# Side-chain replacements in a minibinder against an AcrR family regulator

The target was a DNA-binding transcriptional regulator of the AcrR family, from Actinomycetes.

Target sequence: MLRFTMTAVNRGTRSDRAKATRRRIVESAYGLFCELGYPATTMDAIAEAAGVAVQTVYYVFRTKAQLLRDVVEFAAAGEHDPPPVMSRPWMAQALAEESGARALAIVVEHGVDIYARVAPLRPAVQVATAQDPEIDAYWRAVTAGRRAGMERLIEHLAHHDQLAPGLTPQRAADILVVVNSHETFLGLTQECGWSVAEFKAWLYRTLCLQLLSDPEFDRPLIRDRAT

Its site combined an arginine-bearing helix with a stretch of aromatic and polar residues. The binder was a helical protein of 91 residues.

Starting binder: SLKEEYDDLLDYHELRVRLGREQGLTDEEERDLRDMRRLIREARESDDDETPTEFVDRTADKPAVKTFFRVYRRGMEDPASRAELEAFDAR

Predicted starting complex, target first:
Amino acid sequence: MLRFTMTAVNRGTRSDRAKATRRRIVESAYGLFCELGYPATTMDAIAEAAGVAVQTVYYVFRTKAQLLRDVVEFAAAGEHDPPPVMSRPWMAQALAEESGARALAIVVEHGVDIYARVAPLRPAVQVATAQDPEIDAYWRAVTAGRRAGMERLIEHLAHHDQLAPGLTPQRAADILVVVNSHETFLGLTQECGWSVAEFKAWLYRTLCLQLLSDPEFDRPLIRDRAT
Amino acid sequence: SLKEEYDDLLDYHELRVRLGREQGLTDEEERDLRDMRRLIREARESDDDETPTEFVDRTADKPAVKTFFRVYRRGMEDPASRAELEAFDAR
């Protein structure tokens, strides 16, 4: 019984062990990139923090640049090995809402959570982007993907007659992309000292006021939290 | 399968050796890369359920493994070699 269980578990456990090792390395790298930045974080330090040999880190990830990309994906999704954005449950939930206010509430909630998780990595990513064309290309692709997702949301709102009178879908997408962004999040939370909860509430109200023909924003779908 | 995973590691080793030779290998590096191939083959034929990742971690202090990853890192500094390594990883 135990030997058979170990054999069956070893096939799934072998795959699970490989994933667990990869995840430990990603989590350790996340902490170090946030604390030390990109240049000062070494593959040796990551290996030590993860409890593996440095050769193991090179075997799994090849380069520090590739490891940073995986760390960003982990941070943005809040989970390891996330599905594509269009397959994520919260995106499907937002696109199922006929109410523009409810759709925006879902997008704001999850989007601000992404910004909060990625914000500690932003200095490391900025330095890495300046030094590595592969990371620069990765961030351009991420930016394009975010714009495409926001355009899908705007098309959805337009389909349900939710856009403000005289607002074109292109203009609505421009407003959404600029206002709902890492840069706005960092500006208000870091430079202006707003709490994440204050930013969330402001972003929701602002998007409803700018984008919707009949905003239900006076009914609090996202609560402001005292600092 | 586990043997297929080690066959992938052997294929990767052969690519690394070829690229390393194009950049010039010392006699010591040649010996260590042959030893690395032997270590991979021995692990492949073992009855253990040890994965290639676990194999690399267990043997990391051996000169053969250190040399293999040193030659790998040197290859990543060369644009042409990096392109071939990236193409291999994309398969």

Initially, binder helices 1, 3 and 4 gathered around target Gln55, Tyr58 and Tyr59, while acidic side chains paired with target Arg14, Arg17 and Arg62. All structures and outcomes here were computed, not measured.

Each mutant was built on and compared with the best design so far, called the reference. Residues belong to the binder unless assigned to the target.

## Tyr49, Ser53 and Asn54

Tyrosine in place of Asp49, serine in place of Thr53 and asparagine in place of Glu54 ranked far worse. Both acids had formed salt bridges with target Arg17, and Thr53 had rested against target Tyr59. No reliable pose emerged, but lost charge pairing was a plausible cause.

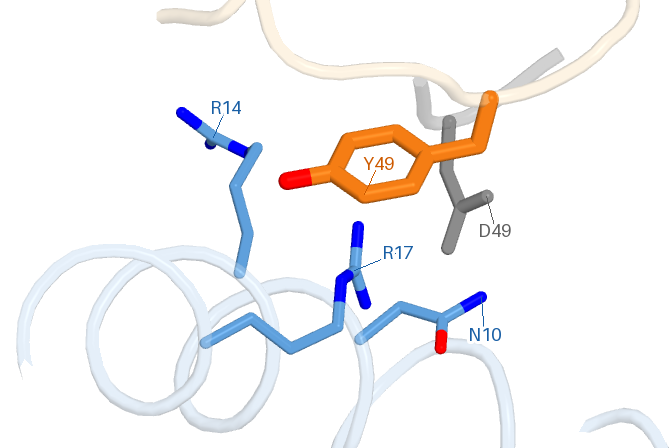
Tyrosine (orange) in place of Asp49 (gray), overlaid on the reference pose, with target Asn10, Arg14 and Arg17 (blue). Only one of the repeated predictions is pictured each time, with dashes for its possible hydrogen bonds; the text goes by what most predictions agree on, which may be fewer bonds.

## Pro12, Leu65 and Glu73

Proline in place of Tyr12, leucine in place of Val65 and glutamate in place of Arg73 were predicted to impair binding severely. The original residues had touched target Arg62, Gln55 and Tyr58, respectively. The mutant's placement was uncertain; proline, lacking an amide hydrogen, may have disrupted helix 1.

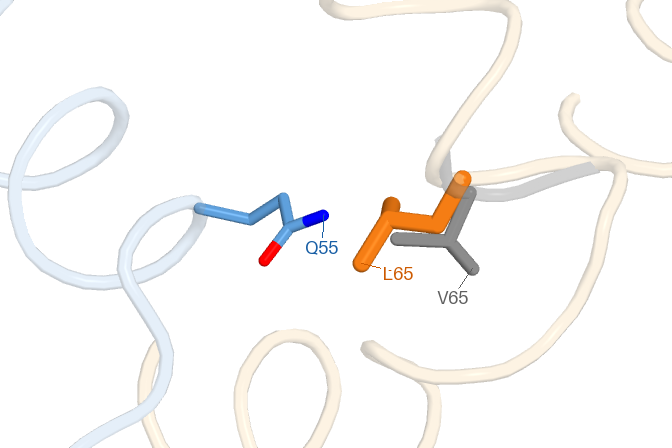
Leucine in place of Val65, beside target Gln55.

## Val9, Glu49, Phe53 and Ile56

With valine in place of Leu9, glutamate in place of Asp49, phenylalanine in place of Thr53 and isoleucine in place of Val56, the modelled interface deteriorated sharply. Positions 9, 53 and 56 had all bordered target Tyr59. Reshaping them together perhaps spoiled that fit, though the new contacts could not be established.

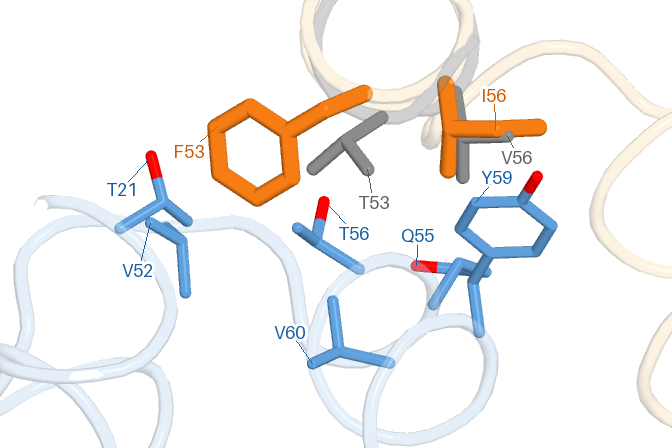
Phenylalanine in place of Thr53 and isoleucine in place of Val56, overlaid on the reference pose near target Gln55 and Tyr59.

## Leu52, Met53, Phe56 and Pro76

Leucine in place of Pro52, methionine in place of Thr53, phenylalanine in place of Val56 and proline in place of Met76 were computed to be highly unfavorable. No dependable complex resulted. Larger side chains may have crowded target Tyr59, or proline may have distorted helix 4, where Met76 had grazed target Thr63.

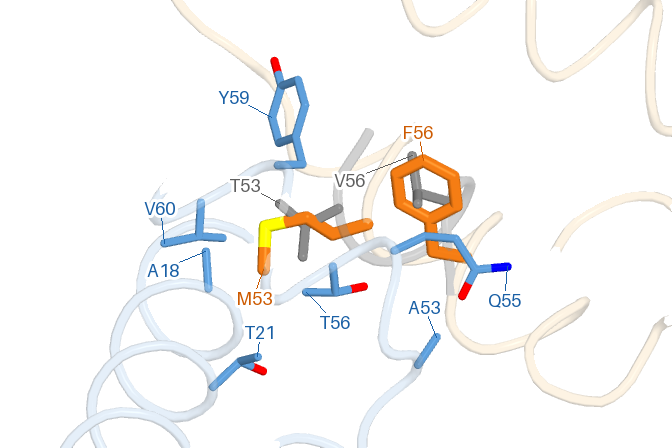
Methionine in place of Thr53 and phenylalanine in place of Val56, near target Thr21, Gln55 and Tyr59.

## Ser2, Arg60, His66 and Gln89

A mutant with serine in place of Leu2, arginine in place of Ala60, histidine in place of Lys66 and glutamine in place of Asp89 ranked much worse. Leu2 had met target Arg14, Ala60 and marginally Lys66 target Gln55, and Asp89 target Arg62. The pose was unresolved, but neutral glutamine could not have preserved Asp89's salt bridge.

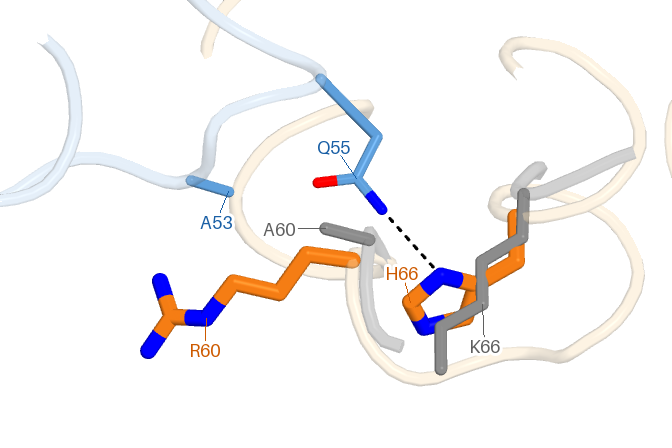
Arginine in place of Ala60 and histidine in place of Lys66, with target Ala53 and Gln55.

## Asp1, Leu69 and Thr73

Aspartate in place of Ser1, leucine in place of Phe69 and threonine in place of Arg73 were predicted to impair binding. Phe69 had spanned target Gln55, Tyr58 and Tyr59; the smaller leucine missed the last. Thr73 no longer reached target Tyr58, and Asp1 made no lasting contact. Elsewhere, Glu5 parted from target Arg14 and Thr53 from target Tyr59, suggesting a generally looser fit.

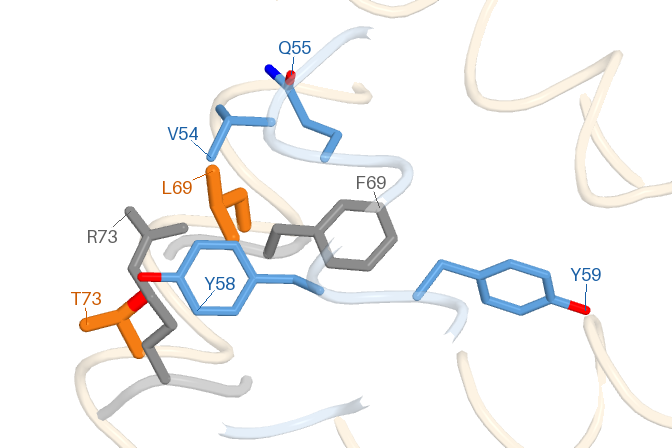
Leucine in place of Phe69 and threonine in place of Arg73, with target Gln55, Tyr58 and Tyr59.

## Asp2, Trp54 and Thr69

Aspartate in place of Leu2, tryptophan in place of Glu54 and threonine in place of Phe69 ranked far worse. Without a trustworthy pose, the likely costs were the salt bridge from Glu54 to target Arg17 and the aromatic cover over the target's tyrosines.

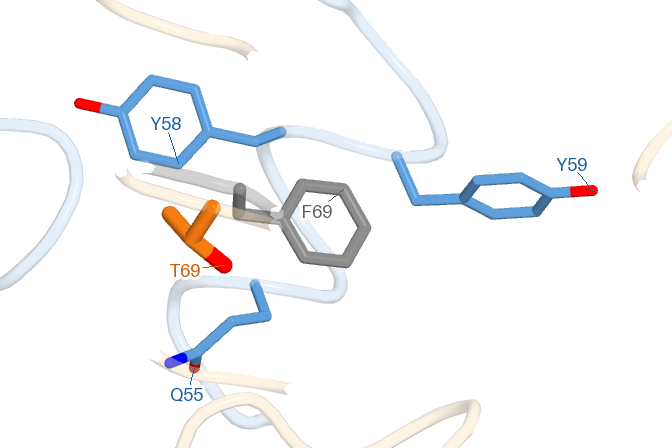
Threonine in place of Phe69, overlaid on the reference pose, with target Gln55, Tyr58 and Tyr59.

## Leu54, Tyr69 and Met89

With leucine in place of Glu54, tyrosine in place of Phe69 and methionine in place of Asp89, the design was predicted to bind much worse. It could not be positioned reliably. Target Arg17 and Arg62 each lost an acidic partner, so the added hydroxyl at 69 could not be blamed separately.

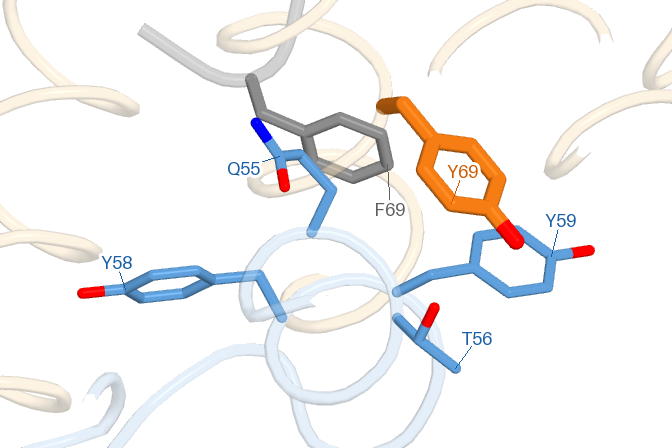
Tyrosine in place of Phe69, overlaid on the reference pose near target Gln55, Tyr58 and Tyr59.

## Lys52, Arg60 and Gly89

Lysine in place of Pro52, arginine in place of Ala60 and glycine in place of Asp89 were computed to be strongly unfavorable. The old residues had lain against target Tyr59, Gln55 and Arg62, respectively. The new arrangement was unclear, but added positive charge probably suited this arginine-rich site poorly.

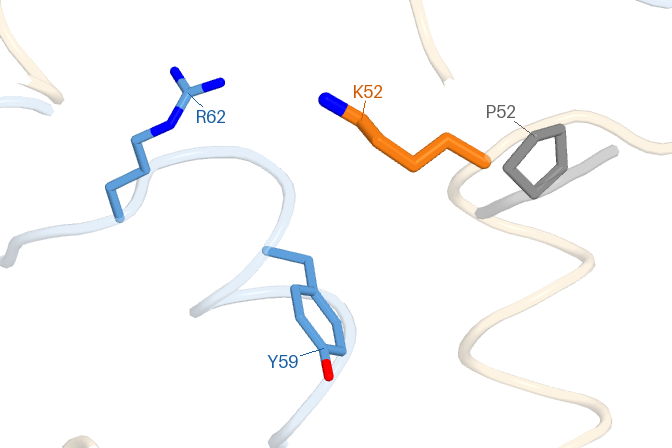
Lysine in place of Pro52, with target Tyr59 and Arg62.

## Phe9, Trp12 and Phe85

Phenylalanine in place of Leu9, tryptophan in place of Tyr12 and phenylalanine in place of Leu85 were predicted to improve binding, and this mutant became the reference. Phe9 kept leucine's contact with target Tyr59. Trp12 lay against target Arg62, as tyrosine had, and its broader ring also reached target Tyr59. Position 85 made no persistent target contact in either design. Fuller aromatic packing may explain the gain, although no replacement was tested alone.

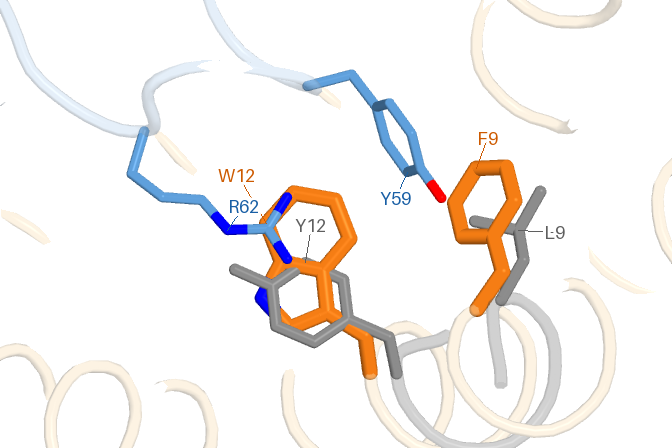
Tryptophan in place of Tyr12 and phenylalanine in place of Leu9, with target Tyr59 and Arg62.

## Trp49, Glu57 and Glu82

With tryptophan in place of Asp49, glutamate in place of Asp57 and glutamate in place of Arg82, the modelled interface deteriorated. Trp49 merely leaned on target Arg11, where aspartate had formed salt bridges with target Arg11 and Arg17. Glu57 kept the side-chain hydrogen bonds but fitted target Thr56 less closely. Position 82 exchanged a salt bridge with target Glu134 for probable repulsion from target Asp132.

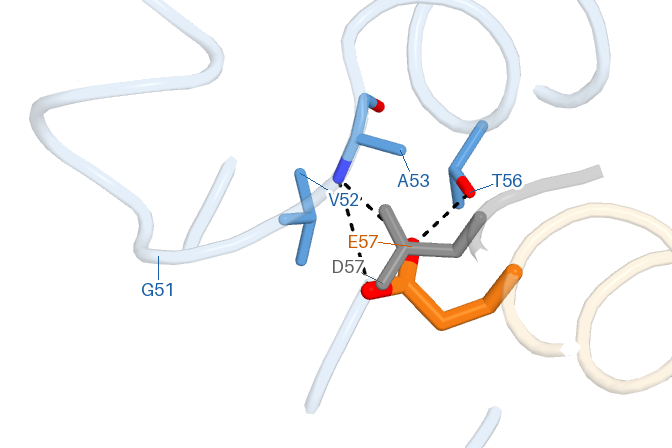
Glutamate in place of Asp57, with target Val52, Ala53 and Thr56.

## Leu54, Ile56, Leu69 and Ser82

Leucine in place of Glu54, isoleucine in place of Val56, leucine in place of Phe69 and serine in place of Arg82 ranked about the same and were not kept. Salt bridges from 54 and 82 disappeared, but Leu54 nestled against target Arg14, Arg17 and Ala18. Ile56 added target Thr56, Leu69 traded target Tyr59 for target Val54, and Arg73 paired with target Asp44. Gains and losses apparently balanced.

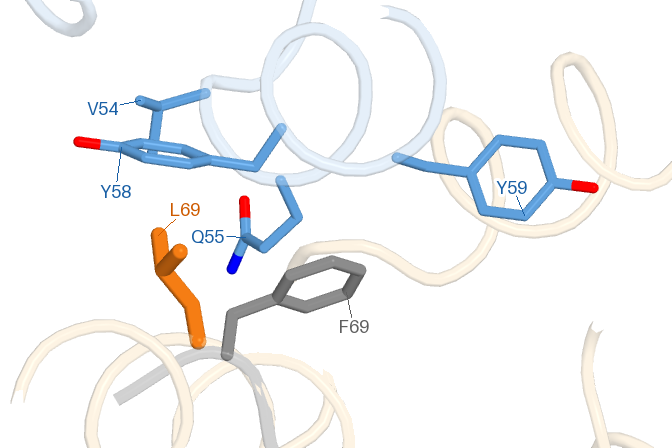
Leucine in place of Phe69, with target Val54, Gln55, Tyr58 and Tyr59.

## Arg54, Ala65, Arg66 and His73

Arginine in place of Glu54, alanine in place of Val65, arginine in place of Lys66 and histidine in place of Arg73 were predicted to impair binding greatly. No credible pose remained. Arg54 may have repelled target Arg17, while shorter side chains at 65 and 73 perhaps withdrew from target Gln55 and Tyr58.

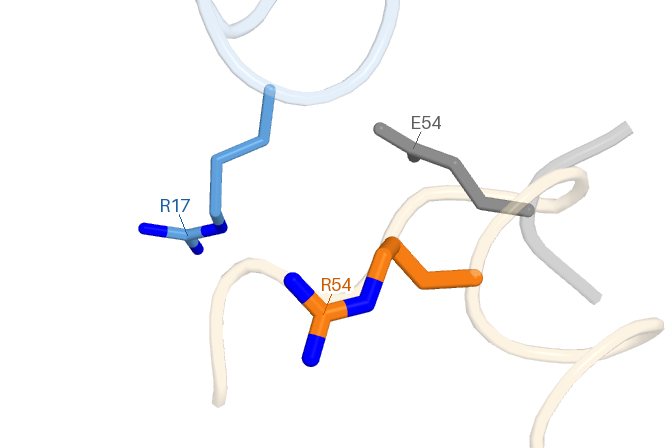
Arginine in place of Glu54, beside target Arg17.

## Leu9, Leu49, Glu57 and Glu89

Leucine in place of both Phe9 and Asp49, with glutamate in place of both Asp57 and Asp89, ranked worse. Leu9 still touched target Tyr59, but Trp12 no longer did. Leu49 gave up aspartate's salt bridges, Glu57 again fitted target Thr56 less closely, and Glu89 touched target Arg62 without a salt bridge. Preserving charge thus did not guarantee preserving geometry.

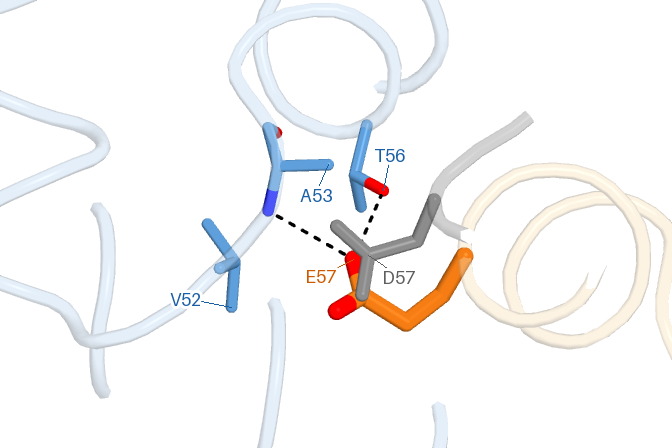
Glutamate in place of Asp57, near target Val52, Ala53 and Thr56.

## Leu16, Asp45, Gln57 and Gln86

Leucine in place of Arg16, aspartate in place of Glu45, and glutamine in place of both Asp57 and Glu86 were computed to be favorable, giving a new reference. Gln57 retained contact with target Val52 and hydrogen bonds to the target's Ala53 backbone and Thr56, though its packing and backbone hydrogen bond with that threonine lapsed. Gln86 removed a negative charge near target Glu134, possibly relieving repulsion. Positions 16 and 45 stayed off the interface. Since Glu5's salt bridge to target Arg14 and Tyr72's hydrogen bond to target Arg62 also vanished, contacts explained the gain only partly.

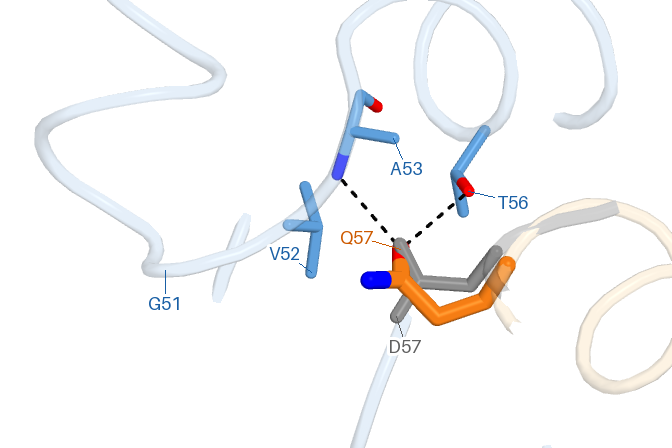
Glutamine in place of Asp57, with target Val52, Ala53 and Thr56.

## Gln54, Glu57, Asn69 and Glu89

Glutamine in place of Glu54, glutamate in place of both Gln57 and Asp89, and asparagine in place of Phe69 ranked far worse. The binder's position was indeterminate. Gln54 could not form a salt bridge with target Arg17, and small, polar asparagine was probably a poor substitute for a ring against target Tyr58 and Tyr59.

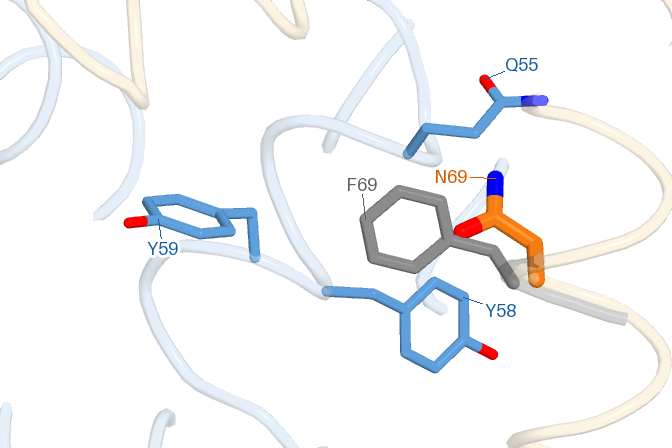
Asparagine in place of Phe69, overlaid on the reference pose, with target Gln55, Tyr58 and Tyr59.

## The final design and the target's preferences

The best design carried Phe9, Trp12 and Phe85 together with Leu16, Asp45, Gln57 and Gln86. It ranked far better than the start, with a confidently predicted interface.

Final binder: SLKEEYDDFLDWHELLVRLGREQGLTDEEERDLRDMRRLIREARDSDDDETPTEFVQRTADKPAVKTFFRVYRRGMEDPASRAEFQAFDAR

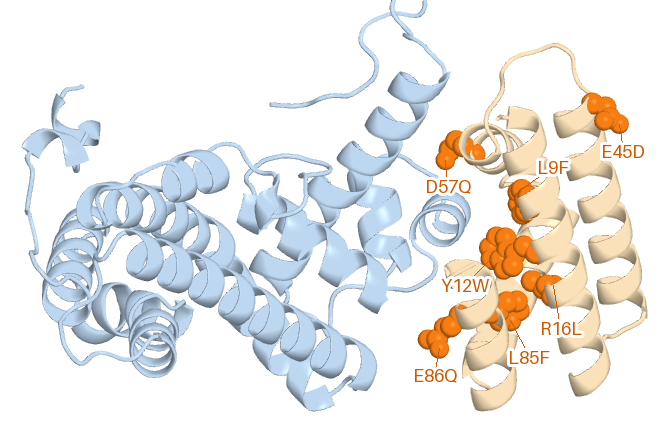
The final complex, with the target pale blue, the binder pale orange and side chains changed from the start as orange spheres.

The predictions favored enclosing target Tyr59 with aromatic residues at 9 and 12, compact Pro52, Thr53 and Val56, and Phe69, although leucine at 69 was tolerated in one combination. Val65 and Arg73 extended the packing to target Gln55 and Tyr58. Around this patch, they favored acids at 49 and 54 for target Arg17, aspartate at 89 for target Arg62, hydrogen-bonding glutamine or aspartate at 57, and a neutral residue at 86.

Because replacements always came in groups, what to avoid remained an inference: added positive charge facing the target's arginines, salt bridges removed without compensating packing, new prolines within helices, bulky residues at 53 and 56, glutamate at 57, and small polar residues at 69.